The target was SH3 domain-binding glutamic acid-rich-like protein 3, from Percomorphaceae.

Target sequence: MQDGKLCPNLFTLSASSSLHTSRQDTAAFSVFFFTKTCFYLYWKITFKMAEKTVSVYMASVSGSLEMKKSQDRIFSVLSSKKIPFKAVDITQDSEYKDLMRKIAGNPTALPPQICNGDQYCGDFAAFENAVELNQLEQFLKL

Starting antibody Fv, numbered sequentially along each chain: VH: QVQLQESGPGLVKPSQTLSLTCSFSGFSVSDRFYAIGWIRQPSGKGLEWLAHILRSGKTNYNPSLKSRLTISKDTSKNQVSLKITSVTAADTAVYFCARDDTTLTGFDSWGQGTLVTVSS VL: DIQMTQSTSSLSASVGDRVTITCRASQSVGYGVNWYQQKPGKAVKLLIYWANQLESGVPSRFSGSGSGTDYTLTISSLQQEDFATYFCQQSFGGPLTFGQGTKLEIK

Predicted complex (target, then binder):
Amino acid sequence: MQDGKLCPNLFTLSASSSLHTSRQDTAAFSVFFFTKTCFYLYWKITFKMAEKTVSVYMASVSGSLEMKKSQDRIFSVLSSKKIPFKAVDITQDSEYKDLMRKIAGNPTALPPQICNGDQYCGDFAAFENAVELNQLEQFLKL
Amino acid sequence: QVQLQESGPGLVKPSQTLSLTCSFSGFSVSDRFYAIGWIRQPSGKGLEWLAHILRSGKTNYNPSLKSRLTISKDTSKNQVSLKITSVTAADTAVYFCARDDTTLTGFDSWGQGTLVTVSS
Amino acid sequence: DIQMTQSTSSLSASVGDRVTITCRASQSVGYGVNWYQQKPGKAVKLLIYWANQLESGVPSRFSGSGSGTDYTLTISSLQQEDFATYFCQQSFGGPLTFGQGTKLEIK
């Protein structure tokens, strides 16, 4: 699938606001509906490789003992429940740290942070609460 | 799908510079975590990581070979190049390029490899 | 540098056997271990990442374990197509390093 080639620019596809006749209303509705569907498909295809995979943003070097324990706890729980995940080590590139903070919506967020693709799930406290309430799959947006 | 292909000279004389090119495709805009790396394997031996370059342009080198290695990328051509200077017979190997998923999932896509022989 | 050691260079087994391949790190690498399969004439394939996560498209008979210095790759019921050389690799720290490989041969 080629990137962004399924749909024209949304600007050029904006439906006319002319809804005064049944024929124009039908055509305008068709273009409007087609545009919304096309934009949704474009978004899904564009972000297809940001798959619904659980990601744990973590720090492999430095960090506090508490951070290390929190990260190990998350990994242990996910592994024992056979939930597939990927670890993203923010110490490898500052772009990874920036992305973690963007997804979390918190410019000072620290690892660990749990995400599903580009959707934020929560931090360690929220994770533990979900485990305790037997709502882990819901928390991970699975 | 991710595809990588190595291109190289096949035969290089001792003391010359070995130049390799990796052409890659299949990375979507949502792929934010990747590096392209070079790994080599002498005949009948194990794998040796040489270098990788991240999407950001950050480079990392095997320190045992660092003085002889240069990795670079051309994002407009989706290519990564590796140069190895002052080659000897010890540099005879199959050279692979591979995508390193920098989320600690390792090299999840590999090229088929290209044989380079260093011979007088 | 972190050295990865596969003490067994060659292992013989029969179809249907449970096979375990071991790898030892010179220091703790946590979960930062991957396993690869190499067959002659074929691209190297990632089997297991993060010590115990199965790569997409890899048969479920493959599994990995370990979290300190000792790591294993297990094939629960060996198939004909599993004849190959297997490498462990650490991605925890320093230069990336591979084990020497374990060649799995049909008995």
């Amino acid at each position: 699938m080629q990137d962004g080639k399924l749909c024209p620019n949304l600007f050029t596809l904006s439906a006319s606001s002319s809804l005064h006749t049944s024929r124009q209303d039908t055509a305008a509705f068709s273009v409007f509906f087609f545009t919304k569907t096309c934009f949704y498909l474009y978004w899904k295809i564009t972000f297809k490789m940001a798959e619904k995979t659980v990601s744990v943003y973590m720090a492999s070097v430095s960090g506090s003992l508490e951070m290390k324990k929190s990260q190990d706890r998350i990994f242990s729980v996910l592994s024992s429940k056979k939930i597939p995940f990927k670890a993203v080590d923010i110490t490898q590139d500052s772009e990874y740290k920036d992305l973690m903070r963007k997804i979390a919506g918190n410019p000072t967020a620290l690892p660990p942070q749990i995400c599903n693709g580009d959707q934020y799930c929560g931090d360690f406290a929220a994770f533990e609460n979900a485990v305790e309430l037997n709502q882990l799959e819901q928390f991970l947006k699975l | 799908q991710v595809q990588l292909q190595e291109s190289g000279p096949g035969l290089v004389k001792p003391s010359q510079t070995l130049s390799l090119t990796c052409s890659f495709s299949g990375f979507s805009v949502s792929d934010r975590f990747y590096a392209i790396g070079w790994i080599r394997q002498p005949s009948g031996k194990g794998l040796e990581w040489l270098a990788h370059i991240l999407r950001s342009g950050k480079t990392n080198y095997n320190p045992s070979l660092k003085s002889r290695l240069t990795i670079s990328k051309d994002t407009s051509k989706n290519q990564v190049s590796l140069k190895i200077t002052s080659v000897t017979a010890a540099d005879t190997a199959v050279y692979f390029c591979a995508r390193d998923d920098t989320t600690l999932t390792g090299f999840d896509s590999w090229g088929q490899g290209t044989l380079v022989t260093v011979s007088s | 540098d972190i050295q990865m050691t596969q003490s067994t260079s060659s292992l013989s087994a029969s179809v249907g056997d449970r096979v375990t391949i071991t790898c030892r790190a010179s220091q703790s690498v946590g979960y930062g271990v991957n396993w690869y399969q190499q067959k002659p004439g074929k691209a190297v394939k990632l089997l297991i990442y993060w010590a115990n996560q199965l790569e997409s498209g890899v048969p479920s008979r493959f599994s990995g374990s370990g979290s300190g210095t000792d790591y294993t790759l297990t094939i629960s019921s060996l198939q004909q197509e599993d004849f190959a050389t297997y490498f462990c690799q650490q991605s925890f720290g320093g230069p990336l390093t591979f084990g020497q490989g374990t060649k799995l041969e049909i008995k």

All structures and outcomes here were predicted by computer, and none has been tested by experiment.

The first candidate was H:T103V (H: and L: mark the binder's heavy and light chains, and target residues have no prefix). This CDR-H3 threonine rested against V88. In the H:T103V variant, the binder's predicted hold on the target was far weaker, so the starting design remained the template, meaning the best design so far. The candidate could not be placed reliably on the target. Valine has nearly the shape of threonine, which suggests that the missing hydroxyl mattered.

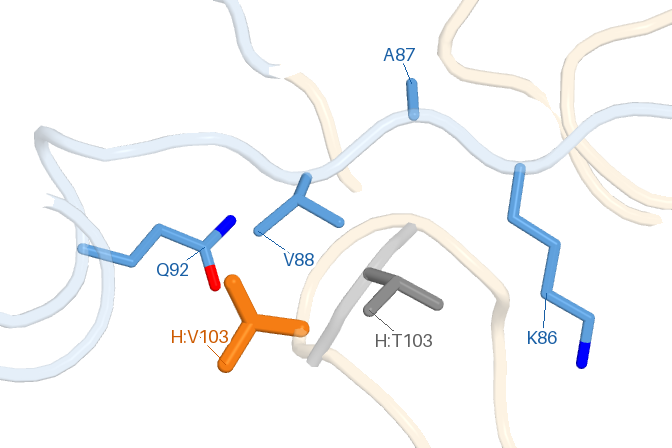
H:T103V laid onto the template's pose near K86, A87, V88 and Q92, with the old side chain gray, the new one orange and target residues blue. Dashes in these pictures mark polar contacts in a single prediction; the text follows the consensus of the predictions, so the two can differ.

L:F92W replaced a CDR-L3 phenylalanine that only grazed S60. When assessed, the binder was predicted to outperform the template, and took its place. The tryptophan lay against both M58 and S60, although H:L104 left D89 and H:T105 left K86. The larger ring probably covered surface that phenylalanine reached less well.

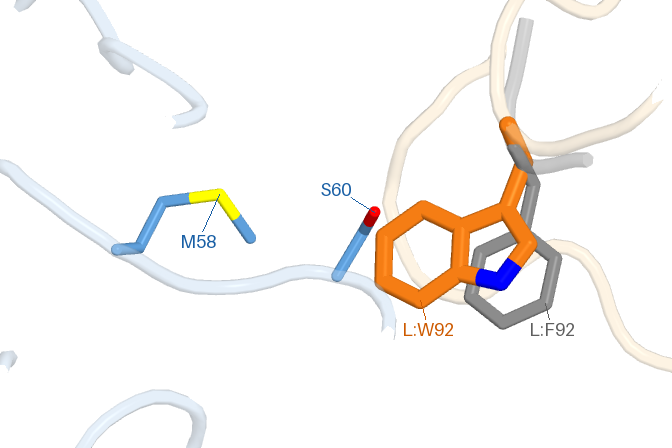
L:F92W beside M58 and S60.

H:F33P changed a CDR-H1 ring that touched V88, Y96 and L99. With this change, the modelled hold loosened, and the template stayed. Proline kept Y96 and L99 but missed V88, and the salt bridge from H:R32 to D118 disappeared. These losses apparently outweighed the return of H:L104 to D89.

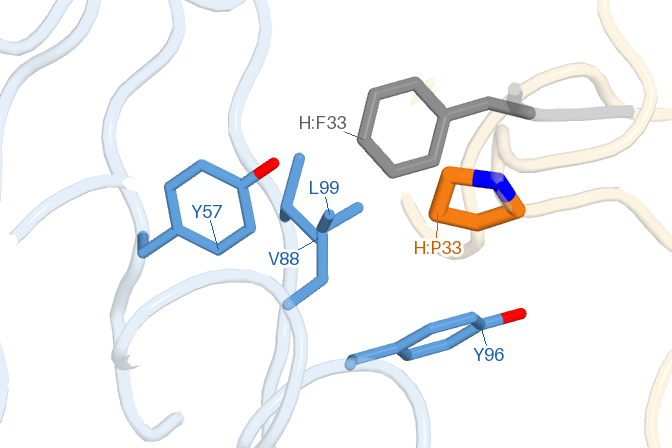
H:F33P with Y57, V88, Y96 and L99.

L:Q53N shortened a CDR-L2 glutamine that lay against F85 and hydrogen-bonded to its backbone. As a result, much predicted affinity was lost. Asparagine preserved the hydrogen bond but not the packing. Glutamine's extra methylene probably let it do both, though so small a contact difference hardly explains the size of the drop.

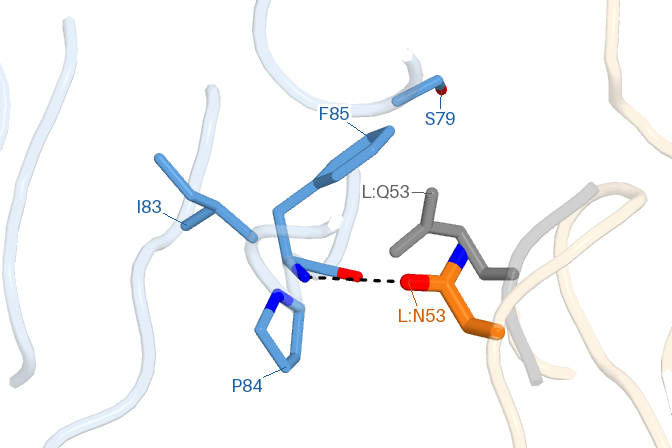
L:Q53N with S79, I83, P84 and F85.

Next came H:F33P/H:L54F/H:T105S/L:N52S. In the template, H:F33 touched V88, Y96 and L99, H:L54 met D93, H:T105 met A87, and L:N52 hydrogen-bonded to S79. In this variant, the computed hold was stronger, and all four changes were carried forward. H:P33 touched E95, Y96 and L99, and H:F54 spread across Q92, D93 and Y96, while neither serine made much contact. CDR-H3 also picked up M58, D89 and Q92. The broader ring at H:54 may have helped offset a proline that had been unfavorable alone, but no single change can be credited.

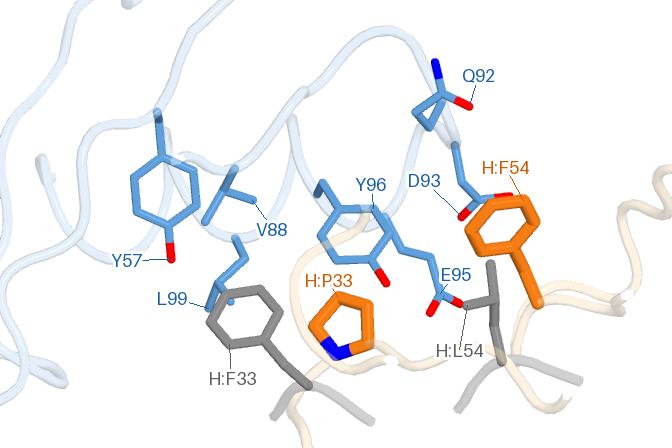
H:F33P and H:L54F among Y57, V88, Q92, D93, E95, Y96 and L99.

H:P33M/H:S56Y/H:T103H/L:Q53V altered the proline on E95, Y96 and L99, along with three residues that hydrogen-bonded, respectively, to D93, the D89 backbone and the F85 backbone. On assessment, the binder was predicted to underperform the template by a wide margin. No trustworthy pose emerged. Disturbing several polar contacts at once was a plausible cause, but the changes could not be judged separately.

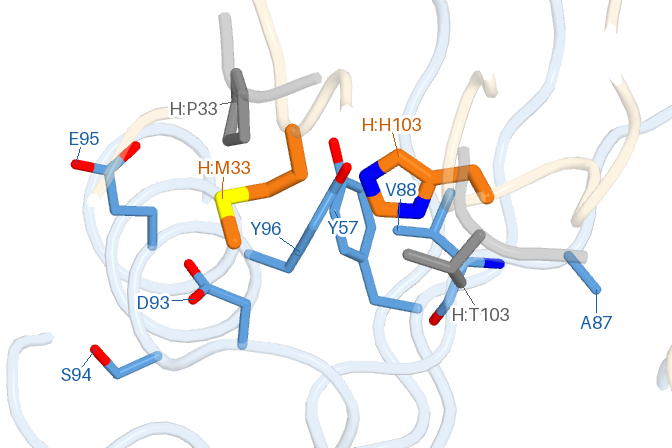
H:T103H and H:P33M laid onto the template's pose, near residues including V88, D93, E95 and Y96.

H:T102G/L:G30S removed a CDR-H3 side chain that rested on K86 and V88, and added one in CDR-L1 where glycine had no lasting contact. With this pair, the predicted hold tightened greatly, and the candidate became the template. L:S30 hydrogen-bonded to K68 and D72 on a target helix, while H:G102 only brushed Y96. The binder shifted, bringing H:T103 onto K86 and V88 and letting H:N60 bond to Q92, at the cost of links to D118 and the D89 backbone. The serine's bonds, the glycine's flexibility or both may have favored this seating.

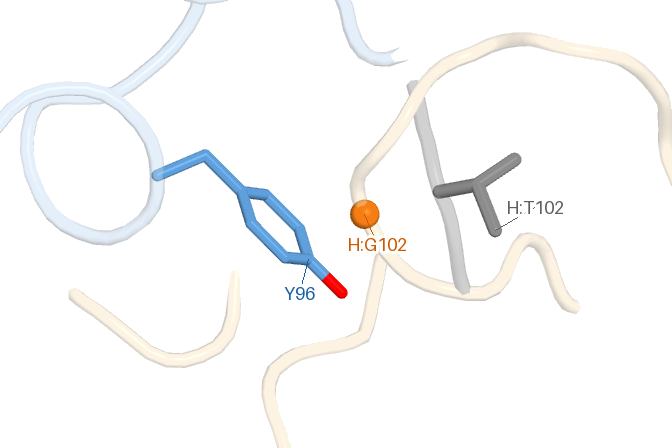
H:T102G near Y96, with the earlier binder laid onto the new pose.

In H:F54N/H:S56N/H:G102Y/L:W50G, the first two positions had contacted the Q92–D93 loop and the third had skimmed Y96. L:W50 had lain against M58, F75, F85 and A87. As a result of these changes, a great deal of computed affinity was lost, and the binder had no dependable placement. Stripping the tryptophan from its hydrophobic patch was one likely contributor.

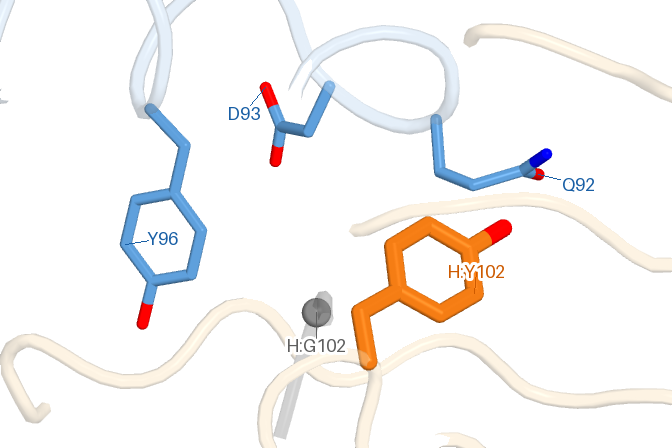
H:G102Y with Q92, D93 and Y96.

L:W92F restored the original residue where tryptophan now touched M58, S60 and K68 and shared a backbone hydrogen bond with V61. In the L:W92F variant, the predicted hold was weaker. Phenylalanine kept M58 and S60 but missed K68, and its backbone bonded to S60 instead. L:Y31 also left D72. Comparisons in both directions thus favored tryptophan, probably for its reach.

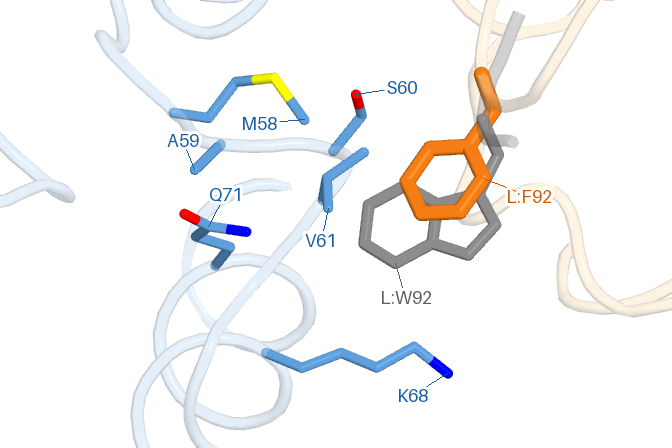
L:W92F with M58, A59, S60, V61, K68 and Q71.

H:P33W put a large aromatic where proline sat against E95 and Y96. Once assessed, the binder was expected to underperform the template. The tryptophan found no stable partner, while H:T103 lost K86 and L:Q53 lost P84. The ring may have been too bulky to settle there in this pose.

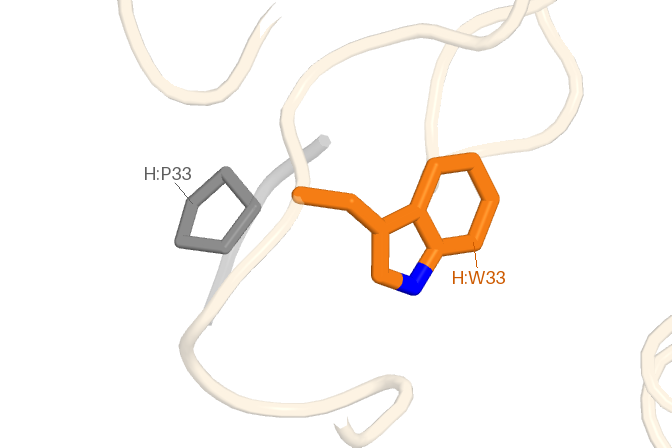
H:P33W with the earlier binder laid onto the new pose and no target residue near enough to draw.

L:S52E/L:G93N changed a serine that by now hydrogen-bonded to S79 and a glycine that just reached V61. With these changes, the modelled hold loosened. Glutamate still bonded to S79, and asparagine made no persistent contact. The binder moved, gaining contacts with E95, L99 and D118 but losing the hydrogen bonds from H:N60 to Q92 and from H:S105 to the A87 backbone. That exchange appears to have been a poor one.

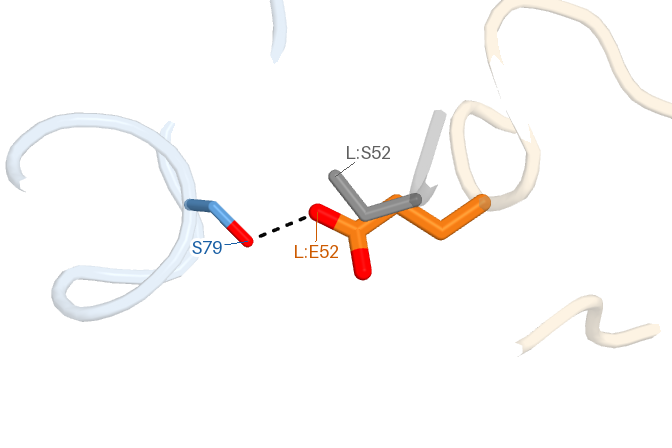
L:S52E beside S79.

H:P33W/H:F54R/H:K58L/L:S30R replaced the proline on E95 and Y96, the ring on Q92 and D93, a lysine bonded to the Q92 backbone, and the serine bonded to K68 and D72. As a result, predicted affinity fell steeply. Yet every new side chain found partners: H:W33 met E95, Y96 and L99, H:R54 bonded to Q92 and Y96, H:L58 touched D93, and L:R30 formed a salt bridge with D72. The pose shifted, however, taking H:N60 and H:L104 off Q92 and H:T103 off V88. The new contacts were perhaps worth less than those they displaced.

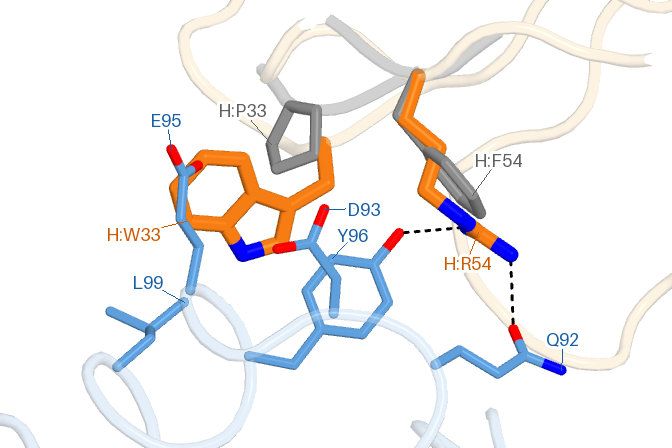
H:F54R and H:P33W with Q92, D93, E95, Y96 and L99, the earlier binder laid onto the new pose.

H:K58V/H:L104S/L:S30Q/L:W92K changed two heavy-chain residues on Q92, the serine at K68 and D72, and the tryptophan on M58, S60 and K68. In this variant, the expected hold was weaker. Valine touched D93, while the other three made only glancing contact with A87, K68 and S60, respectively, and the binder shifted. Thinner contact from both chains probably contributed.

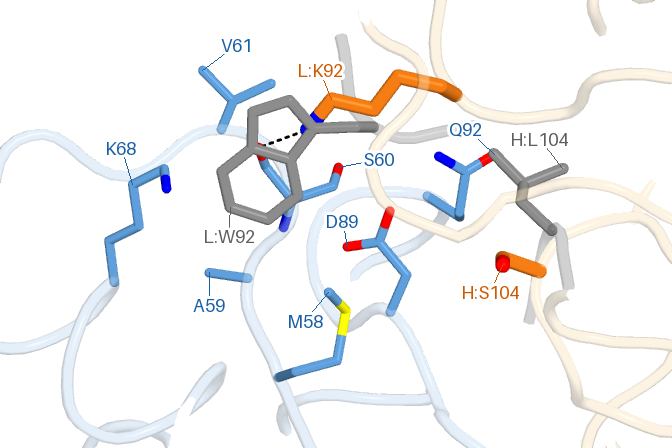
L:W92K and H:L104S with residues including M58, S60, K68, D89 and Q92.

L:W50R placed a charge where tryptophan covered M58, F75, F85 and A87. Assessed against the template, the binder was predicted to perform far worse. Arginine retained only F75 and A87, and nearby L:Y31 and L:S52 lost helix contacts at D72, S76 and S79. A slender, charged side chain presumably could not replace a broad ring on this nonpolar surface.

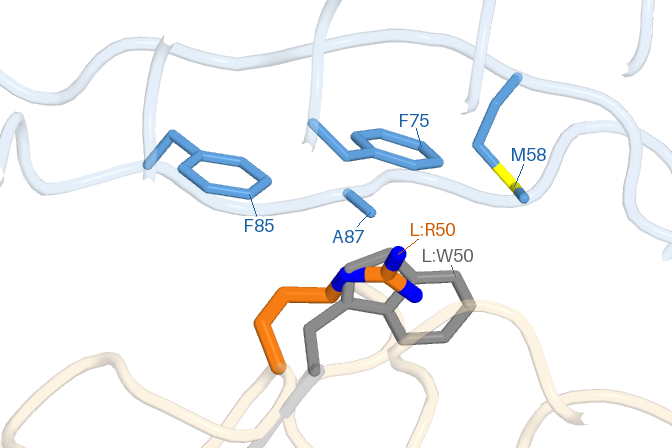
L:W50R against M58, F75, F85 and A87.

H:R55Y/H:T103L/L:S30K/L:W50I changed an arginine salt-bridged to E95, the threonine on K86, V88 and Y96, the serine bonded to K68 and D72, and the same tryptophan. With these four, the computed hold loosened sharply. The pose was too uncertain for contacts to explain it, although other single changes at H:103 and L:50 had already been costly.

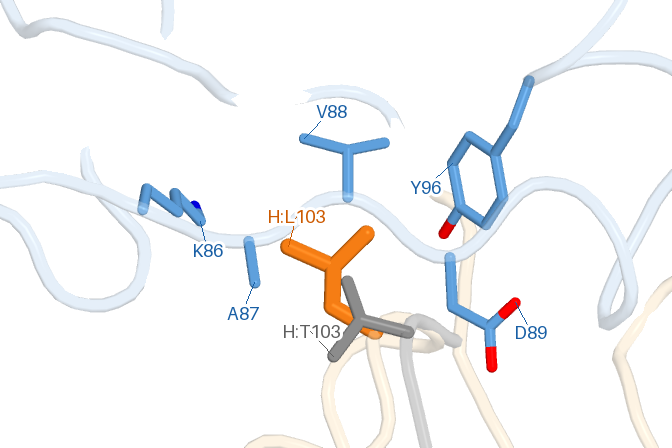
H:T103L with K86, A87, V88, D89 and Y96.

H:K58R/H:G102Y/L:W50S/L:G93I altered the lysine on Q92, the tryptophan on the hydrophobic patch, and glycines that lightly touched Y96 and V61. As a result, much of the modelled affinity was lost. Arginine kept the bond to the Q92 backbone, tyrosine and isoleucine added nothing firm, and serine scarcely reached F85 and A87. Uncovering the patch was a likely cause, though it was not isolated here.

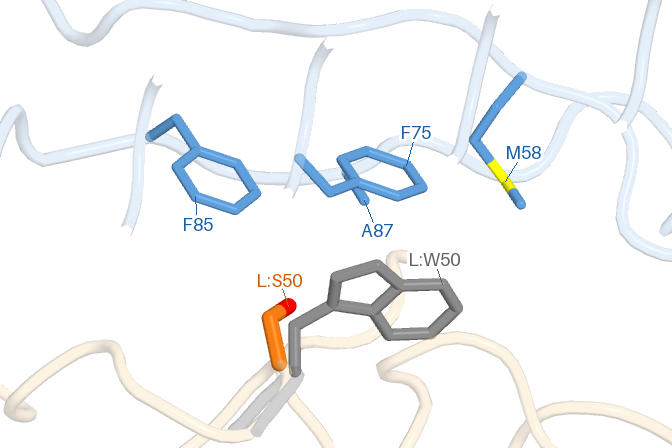
L:W50S against M58, F75, F85 and A87.

L:G94I added a side chain at a CDR-L3 glycine with no regular target contact. In the L:G94I variant, the predicted hold was essentially unchanged, and the template was kept. Isoleucine only grazed Q92, and a new salt bridge from H:R32 to E51 brought no evident benefit. The position probably lay at the rim of the interface.

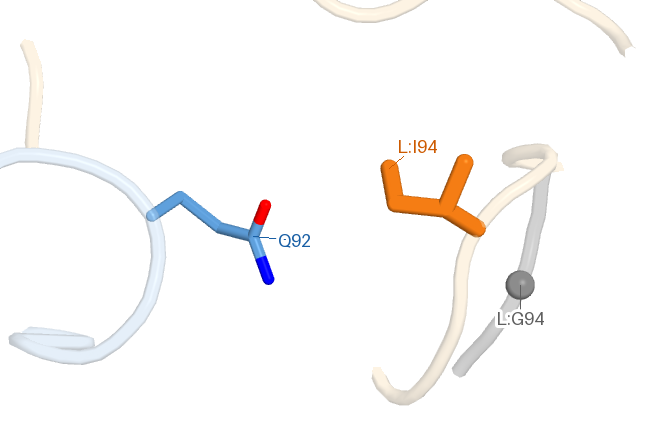
L:G94I near Q92.

The best design overall carried H:F33P/H:L54F/H:T102G/H:T105S/L:G30S/L:N52S/L:F92W. It was predicted to bind far better than the starting antibody, with a confidently modelled interface.

Its sequence: VH: QVQLQESGPGLVKPSQTLSLTCSFSGFSVSDRPYAIGWIRQPSGKGLEWLAHIFRSGKTNYNPSLKSRLTISKDTSKNQVSLKITSVTAADTAVYFCARDDGTLSGFDSWGQGTLVTVSS VL: DIQMTQSTSSLSASVGDRVTITCRASQSVSYGVNWYQQKPGKAVKLLIYWASQLESGVPSRFSGSGSGTDYTLTISSLQQEDFATYFCQQSWGGPLTFGQGTKLEIK

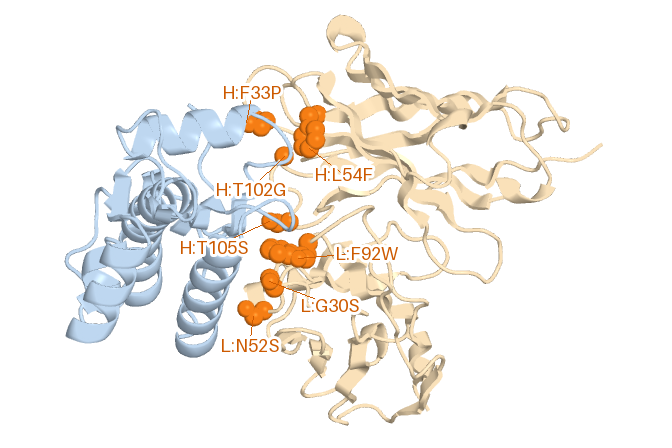
The final complex, with the target pale blue, the binder pale orange and side chains that differ from the start as orange spheres.

Most clearly, the predictions favored two light-chain tryptophans: L:W50 on the hydrophobic patch of M58, F75, F85 and A87, and L:W92 against M58, S60 and K68. They also favored a glutamine at L:53, long enough both to lie on F85 and to bond to its backbone, and a small, hydroxyl-bearing threonine at H:103 beside V88.

Other preferences rested on grouped changes and were less certain: serine at L:30 facing K68 and D72, glycine at H:102, and phenylalanine at H:54 over Q92 and D93. Polar contacts completed the best interface, with H:R55 paired to E95, H:D101 to K86, H:S56 to D93, H:S105 to the A87 backbone, and H:K58 and H:N60 to Q92.

The predictions argued against shrinking or charging either tryptophan, shortening L:Q53, putting valine at H:103, or placing tryptophan at H:33. Combinations that pulled the heavy chain off Q92 also fared poorly, even when they gained salt bridges elsewhere.